# Antibody variants against NAD(P)H-quinone oxidoreductase subunit I

The target is a bacterial protein annotated as NAD(P)H-quinone oxidoreductase subunit I, chloroplastic, or possibly one domain of it.

Target sequence: MRKETLAAGGASALGKTRRGFCMSKYSIGINKKWCKSCGICIDFCPKNVLGFDEDGKVTLVNEEDCIGCEMCERRCPDYAIKVEGKAK

Starting antibody Fv: VH: QVQLQQSGPRLVRPSQTLSLTCAISGDSINNGYALWSWIRQSPSRGLEWLGRTNVFYIVVNDYAVSVKSRITVNPDTSRNQFTLQLNSVTPEDTALYYCARMLPFIEQHAIFFDYWGQGTLVTVSS VL: QSALTQPASVSGSPGQSITISCTGTSSYPVIIVRVSWYQQHPDKAPKVLLYEVSIRASGVSSRFSGSKSGNTASLTISGLQAEDQADYHCSSRYAPKTWVFGGGTKLTVL

The two are predicted to dock like this:
């Protein structure tokens, strides 16, 4: 799939430097086989971290922006999405 | 029972701002799971979703591309209401405006407009 | 042009069954996954009939049913009654956080 209309415009690296690059503190795991394509996790993401892939399954579009609120995980009855902290 | 009561002027001159209010009873605008939308209806365009506000621990608004440069939806938690502002209106903005609640039924993977306001016909005319 | 296409009008006689289609033309594959249907009588706000393609909202008669095949959702009204004369709208998610309605279908009961 080419750049999605939404995903292509969502990412921003503003404020990062070569030596001070800071990756997101959170990792998002997605099991697309379990995803039922409802989009509710997307509706409640305050930072637009999530979008749809070509098959209508949830996918990451701006993982760097995740704040770890876990609303997506809490609103998925199929356990298709999980929020984990990254090891330092 | 949830009720959405609309108010606002019915006549707006071109280039001015259309402003409508939707007052909520039987529910709280910040209940953490409902989303609050504005929708309009005209003979030429049918029903057209304009935007919504999500009042969680931060306010997040989503707008239709067709009006994104002109629209603002403002929640007011102290009054349990939300407003529509549409700037720089033209006669093409003449429509019947509705507010509506979007309720996710998480276990059923469903989200839809379950309660609607009564509608406000807004005419944009000199 | 809406990303959801409905016939402009359909008609039927009392007691018959009719079907209204809603076909997606979006670049996003989810536009037809989770369709809801709304009934609108003259001078009234729309009222949800079905959500999740086929689930009836509370208080909606079992004469209303829904289905989906490929990129087309269908609303079927069986045992048509005069009170069913109204406009019918389908709706679905369009982009990740935006929504779209079909153009609407006027049902005439003959």

The site centres on a target helix bearing Ile40, Ile42, Asp43 and Phe44, which sets an acidic side chain among hydrophobic ones. Loops at Lys36 to Gly39 and Cys45 to Asn48 flank it, and the surface extends to Phe52 and to residues between Ile67 and Asp78.

Numbering runs sequentially along each chain and follows no antibody scheme. All structures and binding outcomes are computed by a model, not measured. Each design is made from the running best, initially the starting antibody, and compared with it.

## Heavy-chain I106R and I111N

With heavy-chain I106R and I111N, the design ranks lower than the start. Ile106 lies against target Arg75 and Pro77, whereas arginine only grazes that area. Asn111 adds a hydrogen bond to the backbone of target Cys38, but heavy-chain Leu35 and Pro104 both lose target Phe44. Placing a positive charge near Arg75 may be costly, though neither mutation is tested alone.

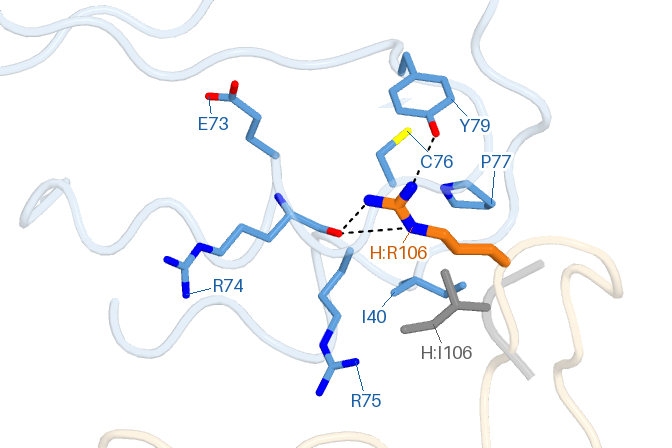
Heavy-chain I106R, with the old side chain gray, the new one orange and target residues, including Arg74, Arg75 and Pro77, blue. In every panel, a dashed line is a polar contact in that particular model; the text counts only contacts that most of the models share.

## Heavy-chain L35Y and Y57R

Predicted binding is far weaker with heavy-chain L35Y and Y57R. In the start, Leu35 meets target Phe44, and Tyr57 covers target Ile67 and Cys69. The variant cannot be placed reliably, so its contacts are unknown. Extra bulk at the first position or charge at the second could disturb these nonpolar pairings.

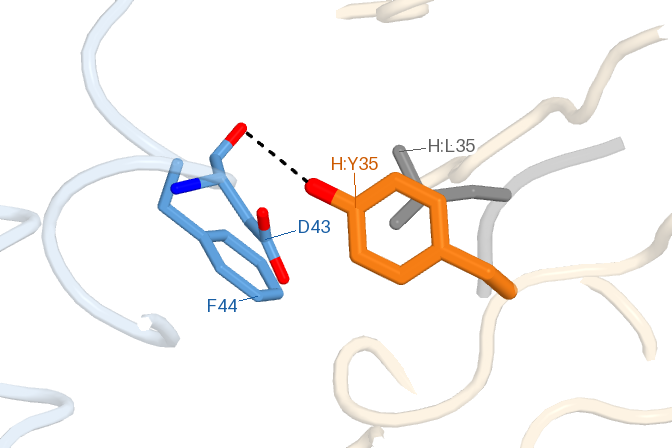
Heavy-chain L35Y beside target Asp43 and Phe44.

## Heavy-chain A110P

Heavy-chain A110P ranks lower. Ala110 only brushes target Ile40, and the proline variant yields no dependable model of the complex. With so little direct contact to lose, the cost may come from proline restricting the CDR-H3 backbone.

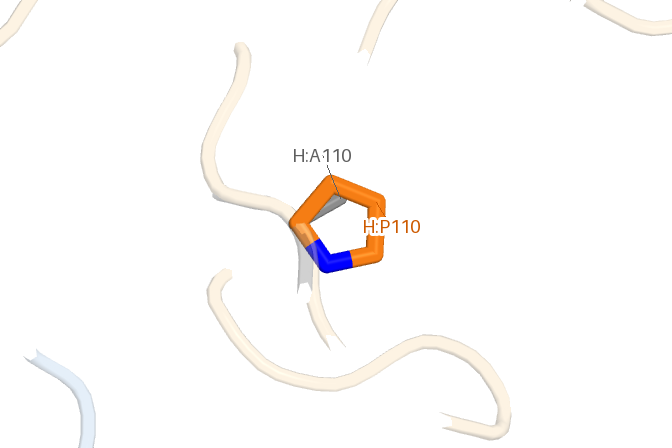
Heavy-chain A110P, with no target residue near enough to draw.

## Heavy-chain V60I and light-chain R93N

Combining heavy-chain V60I with light-chain R93N makes predicted binding far weaker. Val60 rests on target Pro46. Arg93 forms a salt bridge with target Asp43, hydrogen bonds to the backbone of Cys38 and Gly39, and lies against Phe52. The variant's placement is uncertain. Asparagine is short and uncharged, so losing this network is the likelier cause, although V60I may contribute.

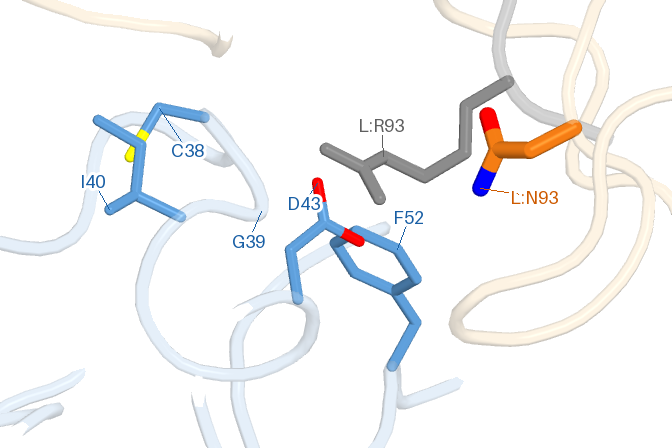
Light-chain R93N with target Cys38, Gly39, Asp43 and Phe52.

## Heavy-chain R52V

On its own, heavy-chain R52V ranks far lower, leaving the start as the running best. Arg52 supplies another salt bridge to target Asp43, which valine cannot form. No trustworthy arrangement emerges for the variant, but the result suggests that pairing with this aspartate is central to the interface.

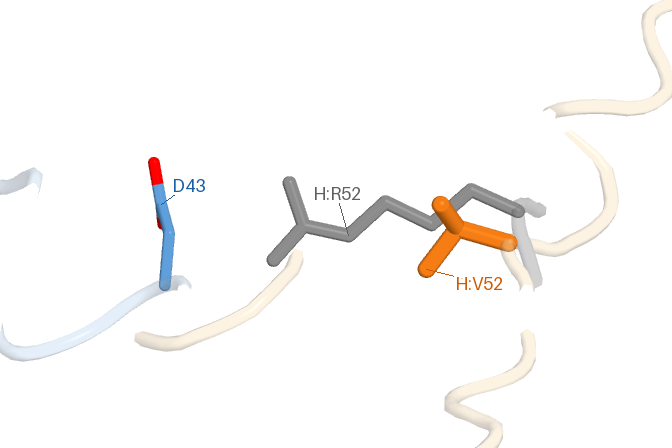
Heavy-chain R52V next to target Asp43.

## Heavy-chain L103Y

Predicted binding is far stronger with heavy-chain L103Y, and this design becomes the running best. Neither leucine nor tyrosine touches the target consistently, so direct contacts do not explain the gain. The aromatic ring might support the shape of CDR-H3 from within the antibody.

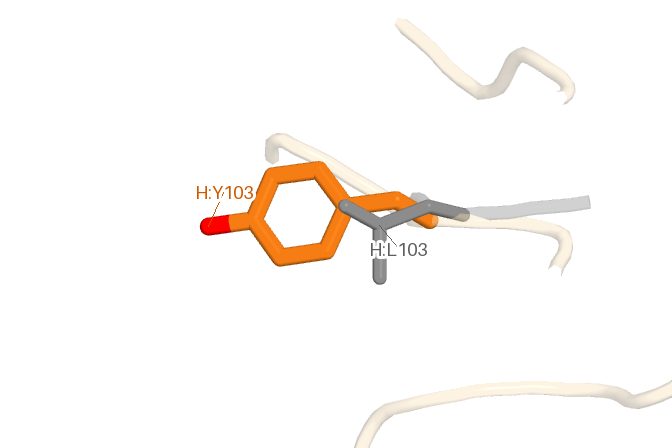
Heavy-chain L103Y, with no target residue within drawing range.

## Heavy-chain A110K

Adding heavy-chain A110K gives a design that ranks lower. Lysine finds no stable partner on the target, and neighbouring heavy-chain His109 loses its packing against target Asp78, despite new contacts elsewhere. Since proline also does worse here, the loop may prefer a small residue with an ordinary backbone.

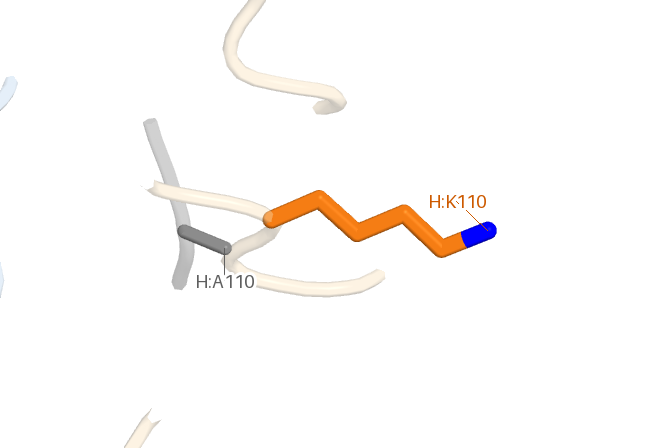
Heavy-chain A110K, with no target residue close enough to show.

## Heavy-chain F56V and I58E

Together, heavy-chain F56V and I58E rank higher, and both are carried forward. Phe56 contacts target Met71, while valine meets Phe44 instead. Glu58 keeps isoleucine's contact with target Pro46 and adds a salt bridge to Lys47. Between them, heavy-chain Tyr57 gains contact with target Pro46 and Ile67 relative to the running best. The charge pair is a plausible reason for the gain, but it cannot be separated from this repacking.

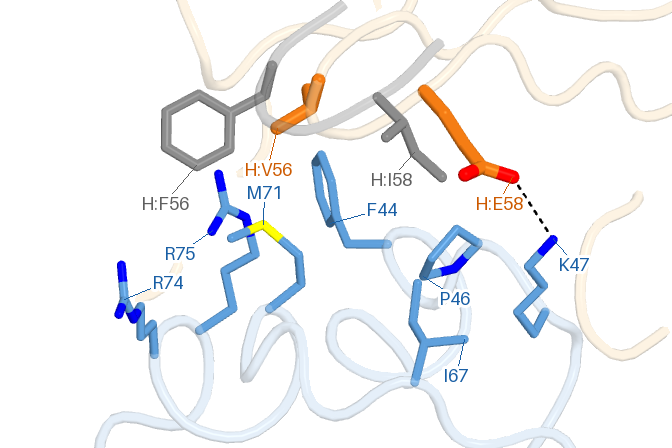
Heavy-chain F56V and I58E with target Phe44, Pro46, Lys47 and Met71.

## Heavy-chain P104A and light-chain Y94L

Heavy-chain P104A with light-chain Y94L strengthens predicted binding, and both join the running best. Just before this change, Pro104 contacts only target Phe44, whereas alanine reaches Ile40 too. Heavy-chain Arg52 adds a hydrogen bond to the backbone of target Asp43, and heavy-chain Leu35 and Ile111 also settle against that aspartate. Light-chain position 94 has no lasting target contact in either form. Alanine may allow a closer fit to the helix, though an indirect effect of Y94L remains possible.

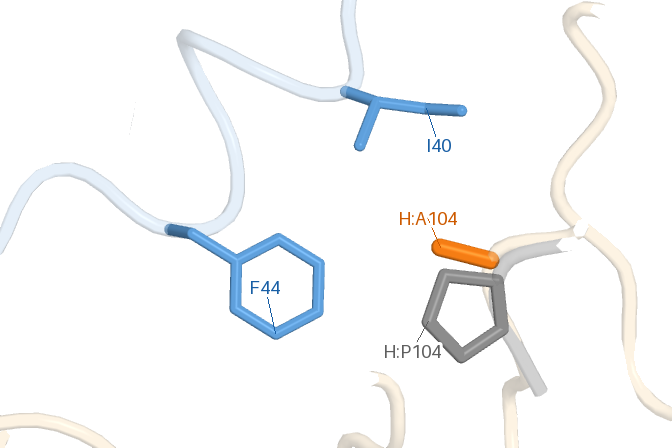
Heavy-chain P104A beside target Ile40 and Phe44.

## Heavy-chain F105L

Heavy-chain F105L leaves the ranking about the same and is not kept. Phenylalanine's faint contact with target Ile40 disappears, as does the hydrogen bond from heavy-chain Arg52 to the target Asp43 backbone. Neither appears essential.

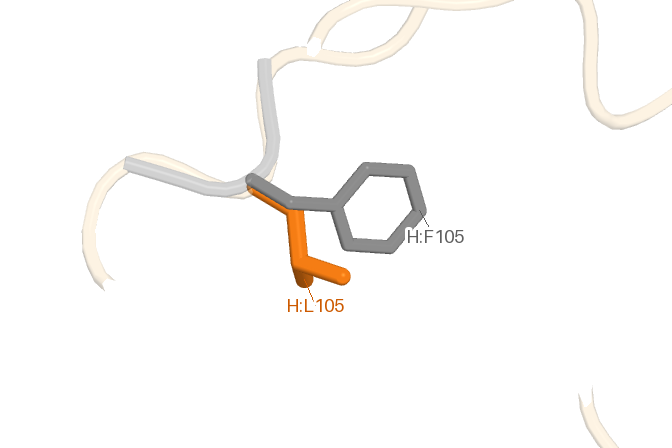
Heavy-chain F105L, with no target residue near enough to appear.

## Heavy-chain F105I and light-chain K97R

Predicted binding is little changed by heavy-chain F105I and light-chain K97R, so the running best stands. Ile105 makes no regular target contact. Lys97 touches target Ile42 and hydrogen bonds to Asn48 and the backbone of Cys45 and Lys47. Arginine still touches Ile42 and bonds to the backbone of Ile42 and Cys45, apparently an even exchange.

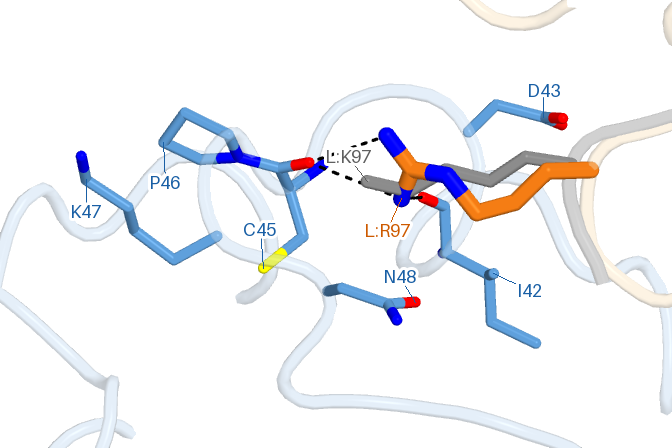
Light-chain K97R with target Ile42, Cys45, Lys47 and Asn48.

## Heavy-chain L35F and V60Y

The design with heavy-chain L35F and V60Y ranks about level and is set aside. Phe35 meets target Asp43 and Phe44, as leucine does. Tyr60 retains target Pro46, reaches Phe44 and hydrogen bonds to the Asp43 backbone. However, heavy-chain Arg52 loses its bond to that backbone, and heavy-chain Val56 shifts from target Phe44 to Met71. The larger residues seem mainly to redistribute contacts.

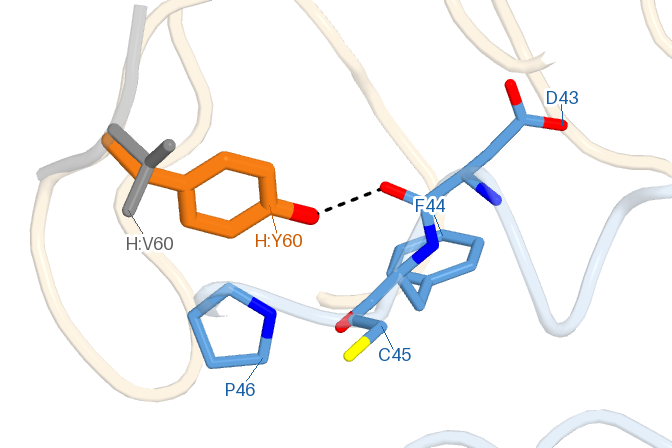
Heavy-chain V60Y near target Asp43, Phe44 and Pro46.

## Heavy-chain H109Y

Heavy-chain H109Y makes no clear difference to predicted binding, and histidine stays. Both rings lie against target Lys36 and Asp78 and hydrogen bond to Asp78, with tyrosine trading Cys38 for Pro77. Either polar aromatic residue appears able to fill this role.

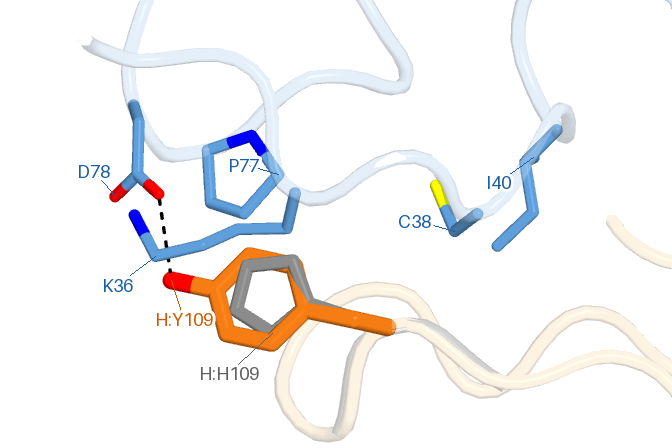
Heavy-chain H109Y among target Lys36, Cys38, Pro77 and Asp78.

## Light-chain V30G and K97R

Light-chain V30G and K97R rank roughly equal to the running best and are not adopted. Val30 touches target Phe52 and Gly56 in the start but has no persistent contact by this stage, and neither does glycine. Arg97 lies against target Ile42 and Asp43 and keeps the Cys45 backbone bond, which may be enough to stand in for lysine.

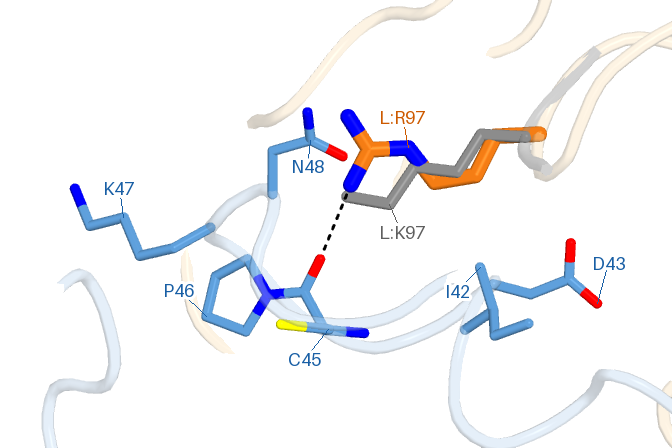
Light-chain K97R beside target Ile42, Asp43 and Cys45.

## Heavy-chain A104G

Predicted binding is weaker with heavy-chain A104G, so alanine remains. Glycine gives up the contacts with target Ile40 and Phe44, and heavy-chain Ile111 also loses Ile40. New light-chain contacts with target Phe52 and Glu54 do not compensate. Alanine's methyl group probably fills a small hydrophobic space, and glycine may also loosen the loop.

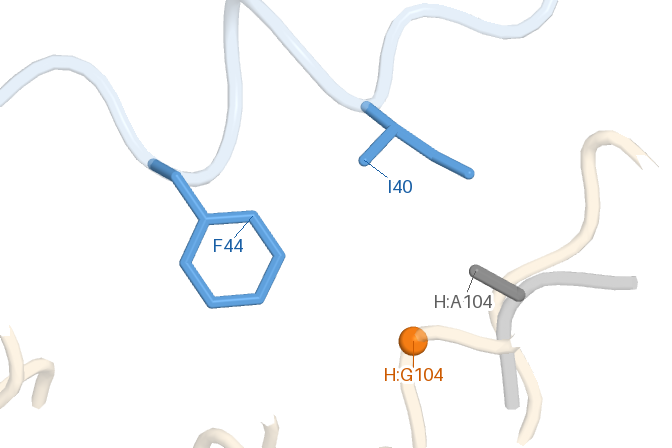
Heavy-chain A104G with target Ile40 and Phe44.

## Heavy-chain A104M and light-chain R34L

Pairing heavy-chain A104M with light-chain R34L ranks lower. Methionine still contacts target Ile40 and Phe44. Leu34 stays against target Cys38 but cannot make arginine's hydrogen bonds to the backbone of Lys36 and Ser37. Those lost bonds, crowding by methionine, or both could account for the drop.

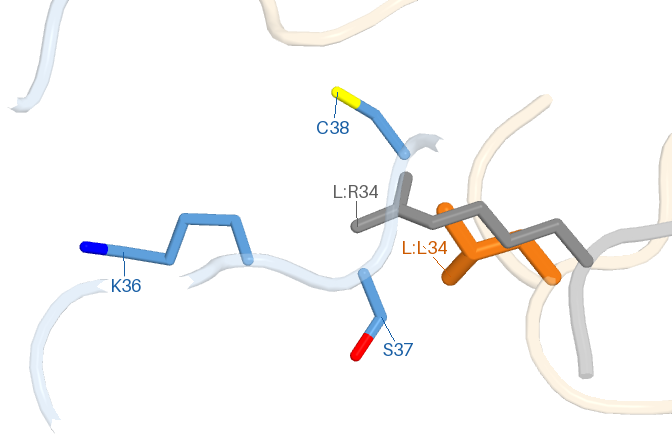
Light-chain R34L next to target Lys36, Ser37 and Cys38.

## Light-chain V30D and K97R

With light-chain V30D and K97R, predicted binding holds about steady, and the running best is retained. Asp30 finds no consistent target partner. Arg97 again meets target Ile42 and Asp43, this time hydrogen bonding to Asn48. Its varying partners suggest that this part of the target can accommodate a long, basic side chain in several ways.

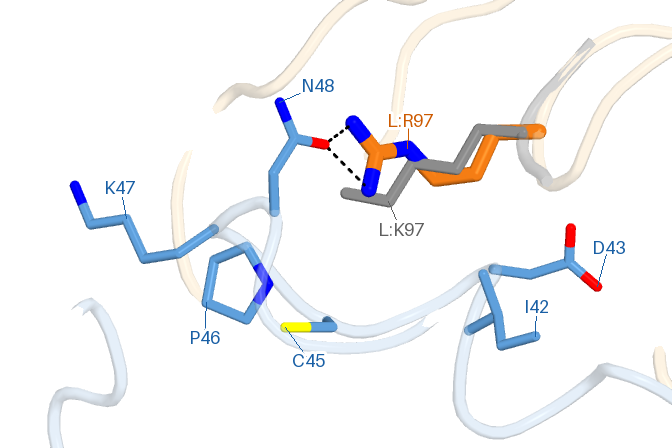
Light-chain K97R near target Ile42, Asp43 and Asn48.

## Light-chain V30M and V33L

Light-chain V30M and V33L rank about the same as the running best, and neither is kept. Methionine reaches target Phe52, while position 33 swaps a glancing contact with target Ser37 for one with Gly56. Extra contact at this edge seems to add little.

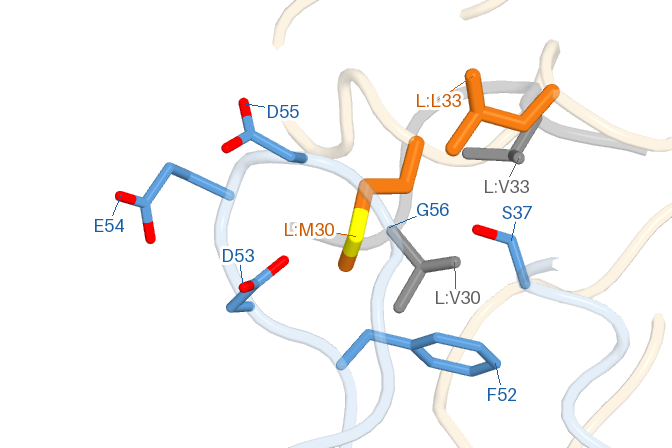
Light-chain V30M and V33L with target Ser37, Phe52 and Gly56.

## The best design

The overall best carries heavy-chain F56V, I58E, L103Y and P104A with light-chain Y94L. It ranks far higher than the start, and its interface is predicted with confidence.

Final sequence: VH: QVQLQQSGPRLVRPSQTLSLTCAISGDSINNGYALWSWIRQSPSRGLEWLGRTNVVYEVVNDYAVSVKSRITVNPDTSRNQFTLQLNSVTPEDTALYYCARMYAFIEQHAIFFDYWGQGTLVTVSS VL: QSALTQPASVSGSPGQSITISCTGTSSYPVIIVRVSWYQQHPDKAPKVLLYEVSIRASGVSSRFSGSKSGNTASLTISGLQAEDQADYHCSSRLAPKTWVFGGGTKLTVL

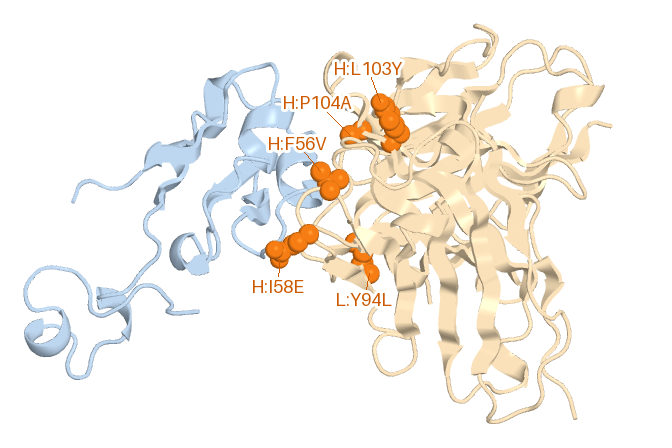
The whole final complex, with the target pale blue, the antibody pale orange and side chains that differ from the start as orange spheres.

## What this target wants from a binder

The predictions favor arginines around target Asp43, at heavy-chain 52 and light-chain 93, with the more direct evidence for heavy-chain Arg52. Long hydrogen-bond donors suit the flanking target loops: light-chain Arg34 for the Lys36 and Ser37 backbone, and lysine or arginine at light-chain 97 near Cys45 and Asn48.

Against target Ile40 and Phe44, the favored designs place a small alanine at heavy-chain 104. Tyrosine at heavy-chain 103 brings a large predicted gain, apparently indirectly. In CDR-H2, Val56 and Glu58 are favored as a pair, meeting target Phe44 and Lys47 respectively, while heavy-chain Tyr57 covers the target's nonpolar patch around Ile67. Heavy-chain 109 accepts histidine or tyrosine opposite target Asp78.

The predictions argue against glycine at heavy-chain 104 and proline or lysine at heavy-chain 110. Paired mutations also caution, less firmly, against arginine at heavy-chain 57 or 106 and against shortening light-chain Arg34 or Arg93. Heavy-chain 105 and light-chain 30 tolerate the substitutions tried but offer no predicted gain.